Substitutions in a minibinder against MntR

The target is the bacterial transcriptional regulator MntR.

Target sequence: MKKAPRPVRKPVRPSALQAESLQQTRREHASETAEDYVEAIADLTATSGEARVVDLARRLGVTHVTVNRTLARLHREGYVRVQPYRAIFLTDTGRKLAEECHHRHGIVVAFLCSLGIPEKSAEIDAEGIEHHVSPATLAAFARHLNR

Starting binder sequence: GEEEEEEEEDERYFNRRKRNHVETARLIRSAIRRIGDPTSPERRRQKEALERLLAREHRHWEAFVAAAERARRQ

A model of the two together, with the target as the first chain:
Amino acid sequence: MKKAPRPVRKPVRPSALQAESLQQTRREHASETAEDYVEAIADLTATSGEARVVDLARRLGVTHVTVNRTLARLHREGYVRVQPYRAIFLTDTGRKLAEECHHRHGIVVAFLCSLGIPEKSAEIDAEGIEHHVSPATLAAFARHLNR
Amino acid sequence: GEEEEEEEEDERYFNRRKRNHVETARLIRSAIRRIGDPTSPERRRQKEALERLLAREHRHWEAFVAAAERARRQ
């Protein structure tokens, strides 16, 4: 069976620039994953007393295999401590990241609500953008709230 | 020692979390106060959404404090 040829379109940018752009996208995805995991671990610890692989898999909508791979990476990166057959714990670095994410989320949602966006929509939109809100942008949101 | 450093890290984490909670709550209250008595259904909805957000922030803080107390007792 013959596939239709894909449209041939040259990059409008030099190859090195395109490669840098794709690498930045991959780093952003890895960062978003790390943030999601540390937030989930902190929340589960606060509400249930502990975070376990099964709870993370359920909460994040991924398999146990995916959770374990991600936890191995987060362990290497210094965000978590993994104990055999036991709960997952955040390191001090992981707790700092989780707190930063929680703080940012609260300000972003409050800002969106202050613009008149309905609460449910504000929550969804915050989840979609919060990982990319810079410290300068967050400070501007806080200043707007404090007007 | 090592135990003393770990206690200092936990205290810094708790204090950092407390400062952020106080600031977030203050910002939300400031936004609520700016609306005052709502003069339109839109402003009423905005105020109510912010009030629910403030309540959620307080509940999240209370859960954090409870978790921190459980960890200290262990």
């Amino acid at each position: 069976m013959k596939k239709a040829p894909r449209p041939v379109r040259k990059p409008v940018r030099p190859s090195a620039l395109q490669a840098e752009s794709l690498q930045q996208t991959r780093r952003e995805h890895a960062s978003e994953t790390a943030e999601d995991y540390v937030e989930a671990i902190a929340d589960l610890t606060a509400t249930s007393g502990e975070a376990r692989v099964v709870d993370l898999a359920r909460r994040l909508g991924v398999t146990h295999v995916t959770v374990n791979r991600t936890l191995a990476r987060l362990h290497r990166e210094g965000y978590v401590r993994v104990q055999p057959y036991r709960a997952i714990f955040l390191t001090d670095t992981g707790r700092k990241l989780a707190e930063e994410c929680h703080h940012r989320h609260g300000i972003v949602v409050a800002f969106l609500c202050s613009l008149g966006i309905p609460e449910k929509s504000a929550e969804i939109d915050a989840e979609g953008i919060e990982h990319h809100v810079s410290p300068a942008t967050l400070a501007a949101f806080a200043r707007h709230l404090n007007r | 020692g090592e135990e003393e450093e770990e206690e200092e890290e936990d205290e810094r984490y708790f204090n950092r979390r407390k400062r952020n909670h106080v600031e977030t709550a203050r910002l939300i209250r400031s936004a609520i106060r700016r609306i005052g008595d709502p003069t339109s259904p839109e402003r009423r909805r905005q105020k109510e959404a912010l009030e629910r957000l403030l309540a959620r922030e307080h509940r999240h803080w209370e859960a954090f404090v409870a978790a921190a107390e459980r960890a200290r007792r262990q």

All structures and outcomes described here are computed predictions, and none comes from a binding measurement.

The first design makes E57S in the binder's second helix, where Glu57 only grazes target His102. Predicted affinity is much lower than for the starting sequence, which remains the parent, the best design so far and the one that receives the next substitution. The serine variant cannot be placed reliably on MntR, and so slight an original contact does not explain a loss this large.

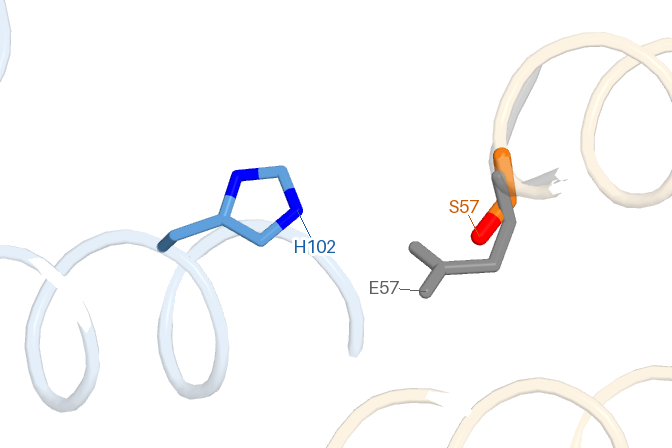
E57S beside target His102, with the variant overlaid on the parent's pose; close-ups show the old side chain in gray, the new in orange and target residues in blue. Dashes in these pictures mark polar contacts in a single prediction; the text goes by what most predictions agree on, which may be fewer bonds.

In the first helix, D10Q replaces an aspartate that forms a salt bridge with target Arg95. This design has lower predicted affinity and is set aside. Gln10 makes no consistent contact with MntR, which suggests that the negative charge holds the pair together and a neutral amide cannot stand in for it.

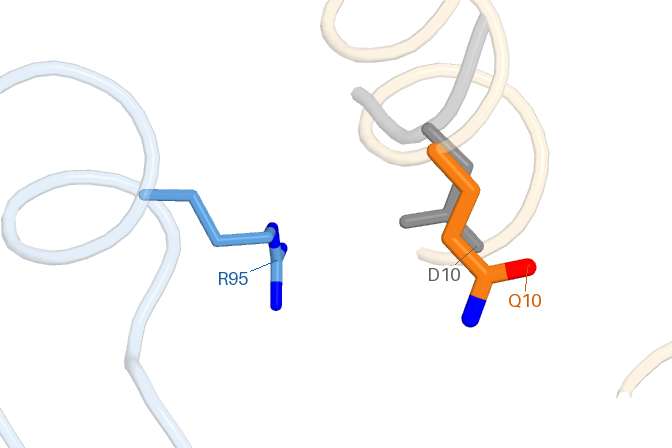
D10Q with target Arg95.

A31F puts an aromatic ring on the first helix, where alanine just brushes target Leu145. Predicted affinity falls sharply, so Ala31 stays. No dependable binding arrangement emerges for the variant; a plausible reading is that the space here is too small for phenylalanine.

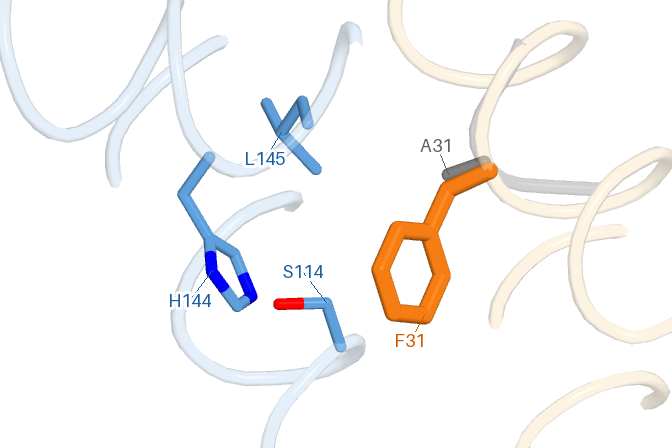
A31F with target Ser114, His144 and Leu145.

Binder Arg34, farther along that helix, lies against target Arg147 and hydrogen bonds to its backbone. With R34K, predicted affinity is lower, and the parent is retained. The variant's position on the target is uncertain. Since lysine preserves the charge, the reach and hydrogen bonding geometry of arginine's guanidinium group may be what counts.

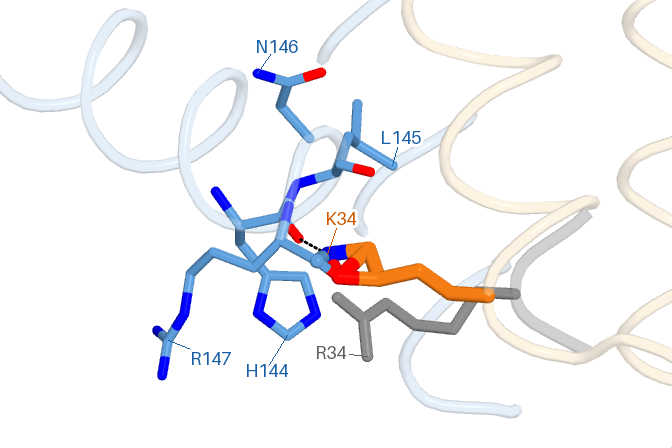
R34K with target His144, Leu145, Asn146 and Arg147.

E57A returns to the binder glutamate at the edge of target His102. The result is a much lower predicted affinity, and Glu57 is kept. As with serine, the complex is poorly defined. Alanine suits helices well, so weak helix formation is unlikely to explain both results. The glutamate's charge or length may matter in a way its target contacts do not reveal.

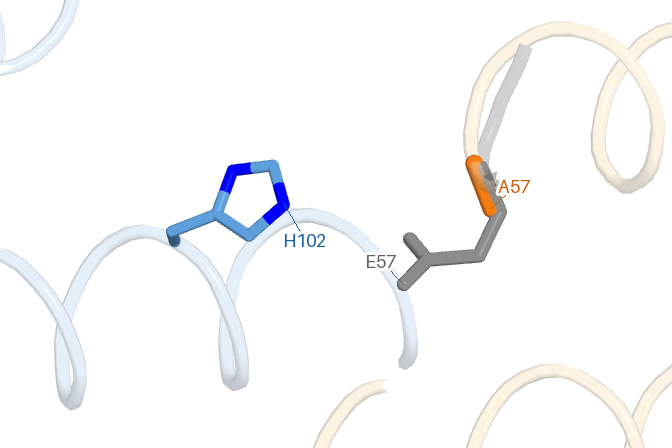
E57A beside target His102, with the variant overlaid on the parent's pose.

L27F changes a first-helix leucine nestled among target Ile107, Ala142, Leu145 and Asn146. Predicted affinity is far lower, leaving the parent as it is. The variant has no convincing placement, perhaps because this largely hydrophobic patch fits leucine closely and cannot easily take a broad, rigid ring.

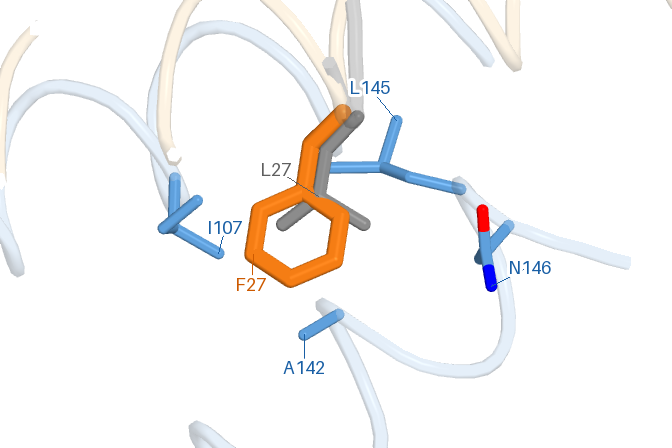
L27F with target Ile107, Ala142, Leu145 and Asn146.

On the second helix, L53F alters a leucine resting on target Val109 and Ala110. A large drop in predicted affinity follows, and Leu53 stays. The modelled complex is too uncertain to assign new contacts. These small target side chains probably let the helices approach closely, so extra bulk could wedge them apart.

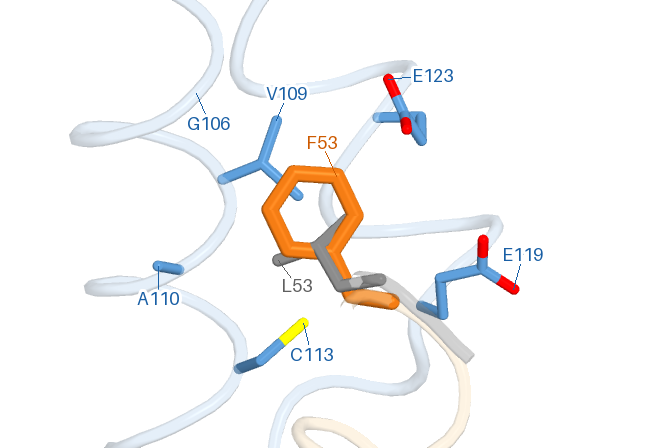
L53F with target Val109, Ala110, Cys113 and their neighbors.

E9D shortens a first-helix glutamate that sits against target Asp92 despite their shared negative charge. Predicted affinity is essentially unchanged, and the substitution is not carried forward. Asp9 still touches Asp92 and gains a backbone hydrogen bond with target Arg95, while binder Glu23 comes against target His103. The like charges remain close, which may be why little changes.

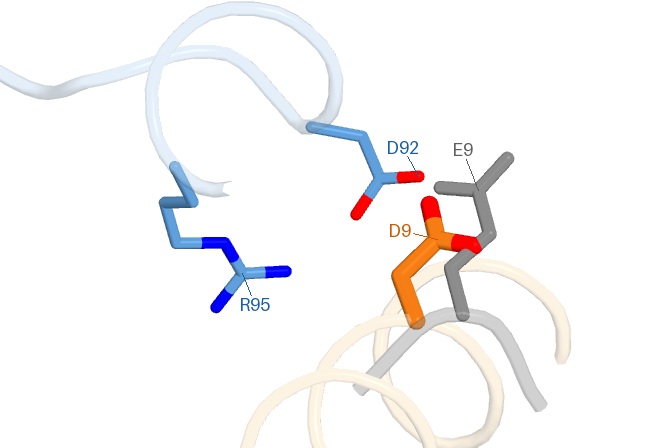
E9D with target Asp92 and Arg95.

H60R replaces a second-helix histidine in glancing contact with target His102. Predicted affinity is higher, and this design becomes the parent. Arg60 both lies against His102 and hydrogen bonds to it, so its longer reach probably accounts for the gain. Elsewhere, binder Ala67 loses contact with target Ala46, and binder Asp10 and Arg16 approach like charges on target Asp92 and Lys96, respectively, apparently at a tolerable cost.

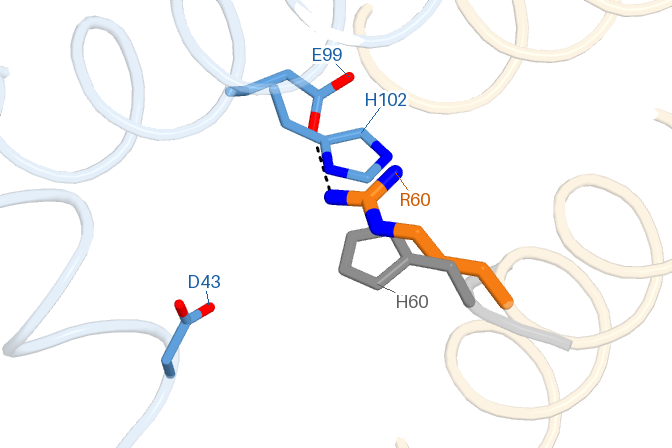
H60R with target Asp43, Glu99 and His102.

One helical turn farther on, A63R changes an alanine with no persistent target contact. Predicted affinity rises, making H60R + A63R the parent. Arg63 has no regular partner on MntR either, and a hydrogen bond from binder Thr24 to target His103 disappears. The contacts do not explain the gain, though an effect on the binder's helix or overall charge is possible.

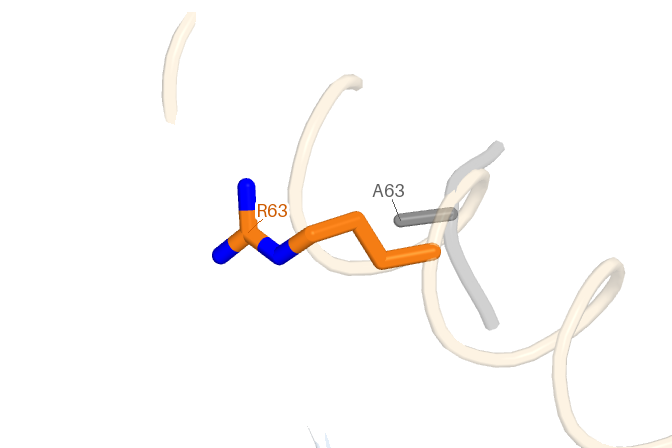
A63R, with no target residue near enough to be drawn.

Arg17, on the binder's first helix, lies along target Glu99 and forms a salt bridge with it. The substitution R17V gives higher predicted affinity, and the parent becomes R17V + H60R + A63R. Val17 keeps the packing against Glu99 without the charge pair. That salt bridge seems dispensable here, perhaps because a compact side chain supplies the contact without the cost of ordering a flexible arginine.

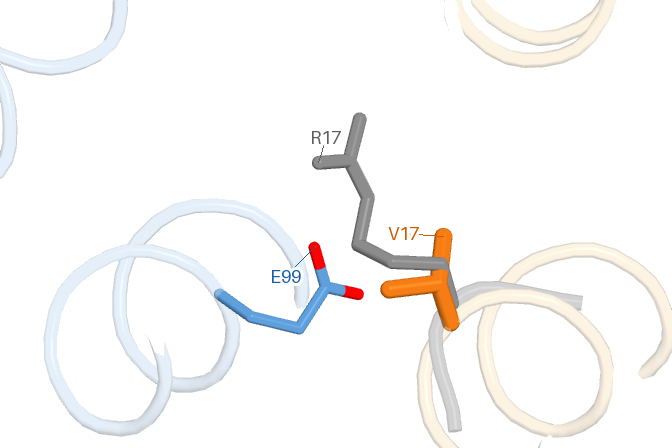
R17V with target Glu99.

L27F is now made on this parent, where the leucine still meets target Ile107, Ala142, Leu145 and Asn146. Predicted affinity is again much lower, and the design is dropped. This time Phe27 is seen touching the same residues, but binder Arg26 loses its hydrogen bond to target Asn146. The ring may occupy the patch only by disturbing the fit around it.

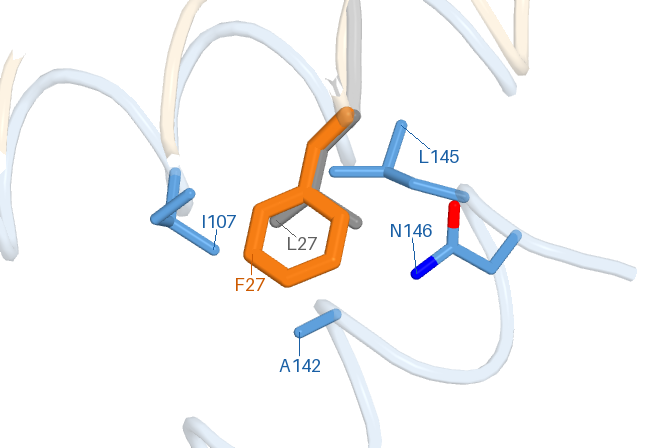
L27F on the current parent, with target Ile107, Ala142, Leu145 and Asn146.

L50F enlarges a second-helix leucine that contacts target Ala110 and Cys113. There is no appreciable change in predicted affinity, so Leu50 remains. Phe50 keeps both contacts and reaches target Ser114, while binder Gln46 loses its packing with target Gly116 and binder Leu53 with target Cys113. The gain and the losses may roughly cancel.

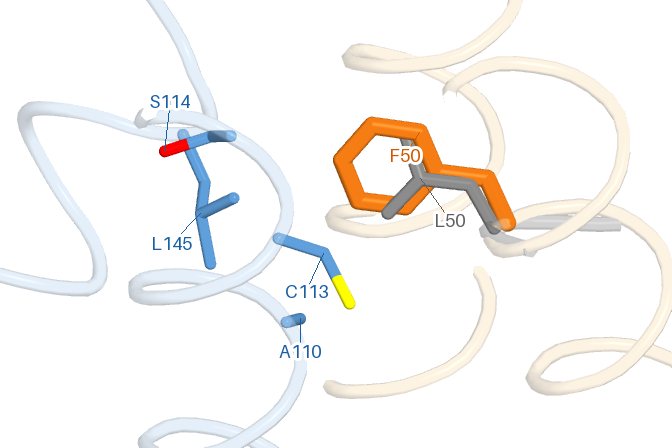
L50F with target Ala110, Cys113, Ser114 and Leu145.

Q46D changes a second-helix glutamine that hydrogen bonds to the backbone of target Cys113 and Ser114 and rests on Gly116 in the adjoining loop. Predicted affinity comes out lower, and Gln46 is retained. Asp46 only skims Cys113 and Gly116. The end of a target helix like this one typically exposes carbonyl oxygens, which would suit an amide donor better than a shorter, negatively charged acceptor.

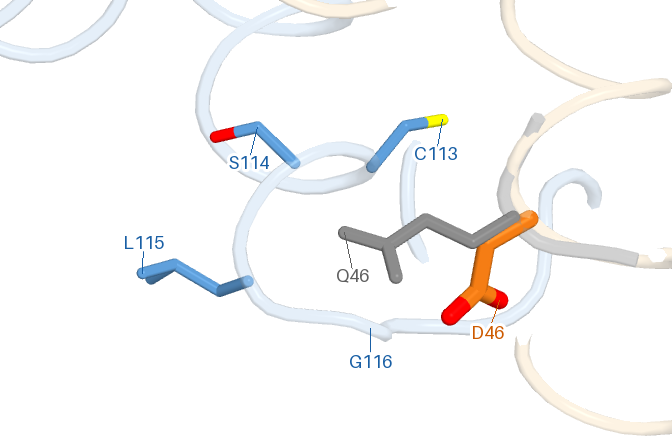
Q46D with target Cys113, Ser114, Leu115 and Gly116.

L27I swaps in an isomer of the leucine seated against target Ile107, Ala142, Leu145 and Asn146. It lowers predicted affinity, though less than phenylalanine does, and is not kept. Ile27 holds on to Ala142 and Leu145 but loses Ile107 and Asn146. Together, the substitutions at this position suggest that shape matters as well as hydrophobicity.

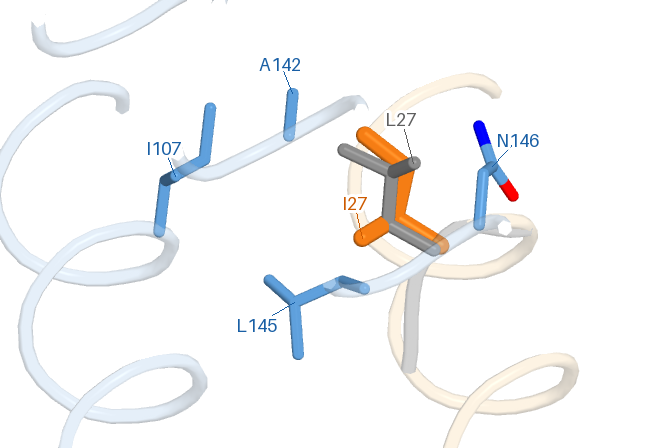
L27I with target Ile107, Ala142, Leu145 and Asn146.

R34I replaces the arginine that, despite their like charges, lies against target Arg147 and hydrogen bonds to its backbone. Predicted affinity is far below that of the parent, which stands. Ile34 still touches Arg147, but the hydrogen bond is gone, as is the contact between binder Leu53 and target Cys113. Packing and relief from repulsion apparently cannot make up for those losses.

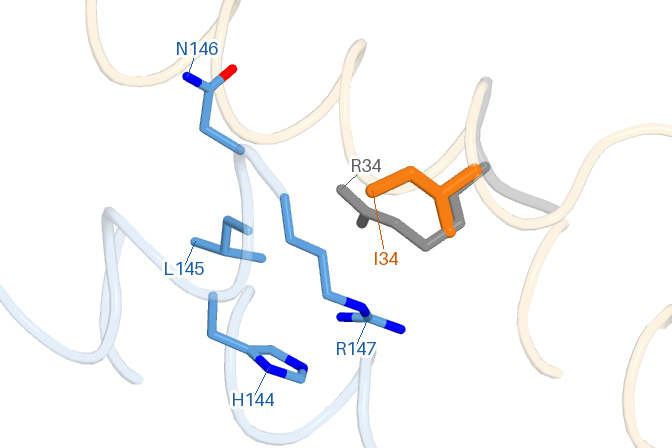
R34I with target His144, Leu145, Asn146 and Arg147.

Binder Ser30, in the first helix, hydrogen bonds to the backbone of target Leu145. S30D brings a steep fall in predicted affinity, so the serine stays. Asp30 makes only marginal contact with target Leu145 and Asn146, and packing is lost between binder Arg16 and target Glu99 and between binder Leu50 and target Ala110. A carboxylate cannot donate a hydrogen bond as a hydroxyl can, and the mismatch may shift the whole binder.

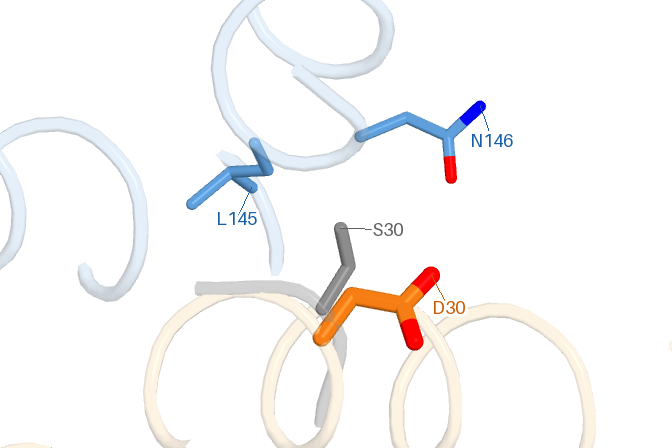
S30D with target Leu145 and Asn146.

R34G removes the side chain that lies against target Arg147 and bonds to its backbone. Predicted affinity is lower, and the parent is unchanged. Gly34 has no lasting target contact, consistent with arginine's interactions being useful. Why glycine costs less than isoleucine is unclear, though it may avoid the awkward fit of a branched side chain.

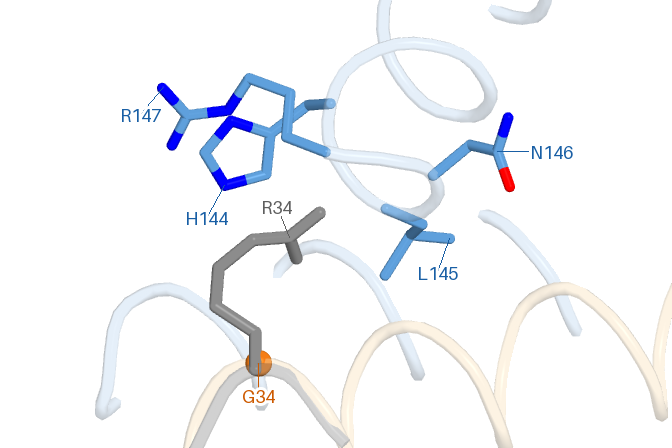
R34G with target His144, Leu145, Asn146 and Arg147.

The best design overall is R17V + H60R + A63R, with a confidently modelled interface and much higher predicted affinity than the starting binder.

Final binder sequence: GEEEEEEEEDERYFNRVKRNHVETARLIRSAIRRIGDPTSPERRRQKEALERLLAREHRRWERFVAAAERARRQ

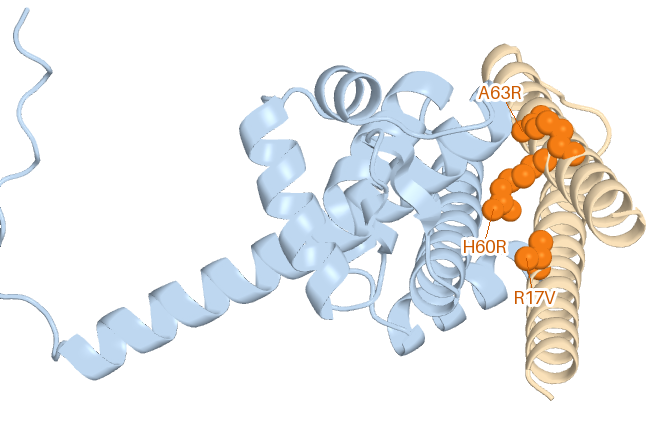
The final complex, with MntR in pale blue, the binder in pale orange and the side chains from R17V + H60R + A63R as orange spheres.

The predictions favor a binder that combines closely fitted aliphatic packing with hydrogen bonds to MntR's backbone. Binder Leu27 suits the patch formed by target Ile107, Ala142 and Leu145, and binder Leu53 suits target Val109 and Ala110. Binder position 50 accepts leucine or phenylalanine, while position 31 does better with a small alanine. Around this core, the favored side chains can donate hydrogen bonds to the target backbone: Ser30 to target Leu145, Arg34 to target Arg147, and Gln46 to target Cys113 and Ser114.

Elsewhere, the predictions favor an acidic Asp10 opposite target Arg95, a compact Val17 against target Glu99, and a long Arg60 that engages target His102 and, in the final model, forms a salt bridge with Glu99. Binder Glu57 and Arg63 are also preferred, for reasons the contacts leave open. The changes to avoid, as modelled, are phenylalanine at binder positions 27, 31 or 53, isoleucine at 27, aspartate at 30 or 46, a neutral amide at 10, small residues at 57, and replacement of Arg34, even by lysine.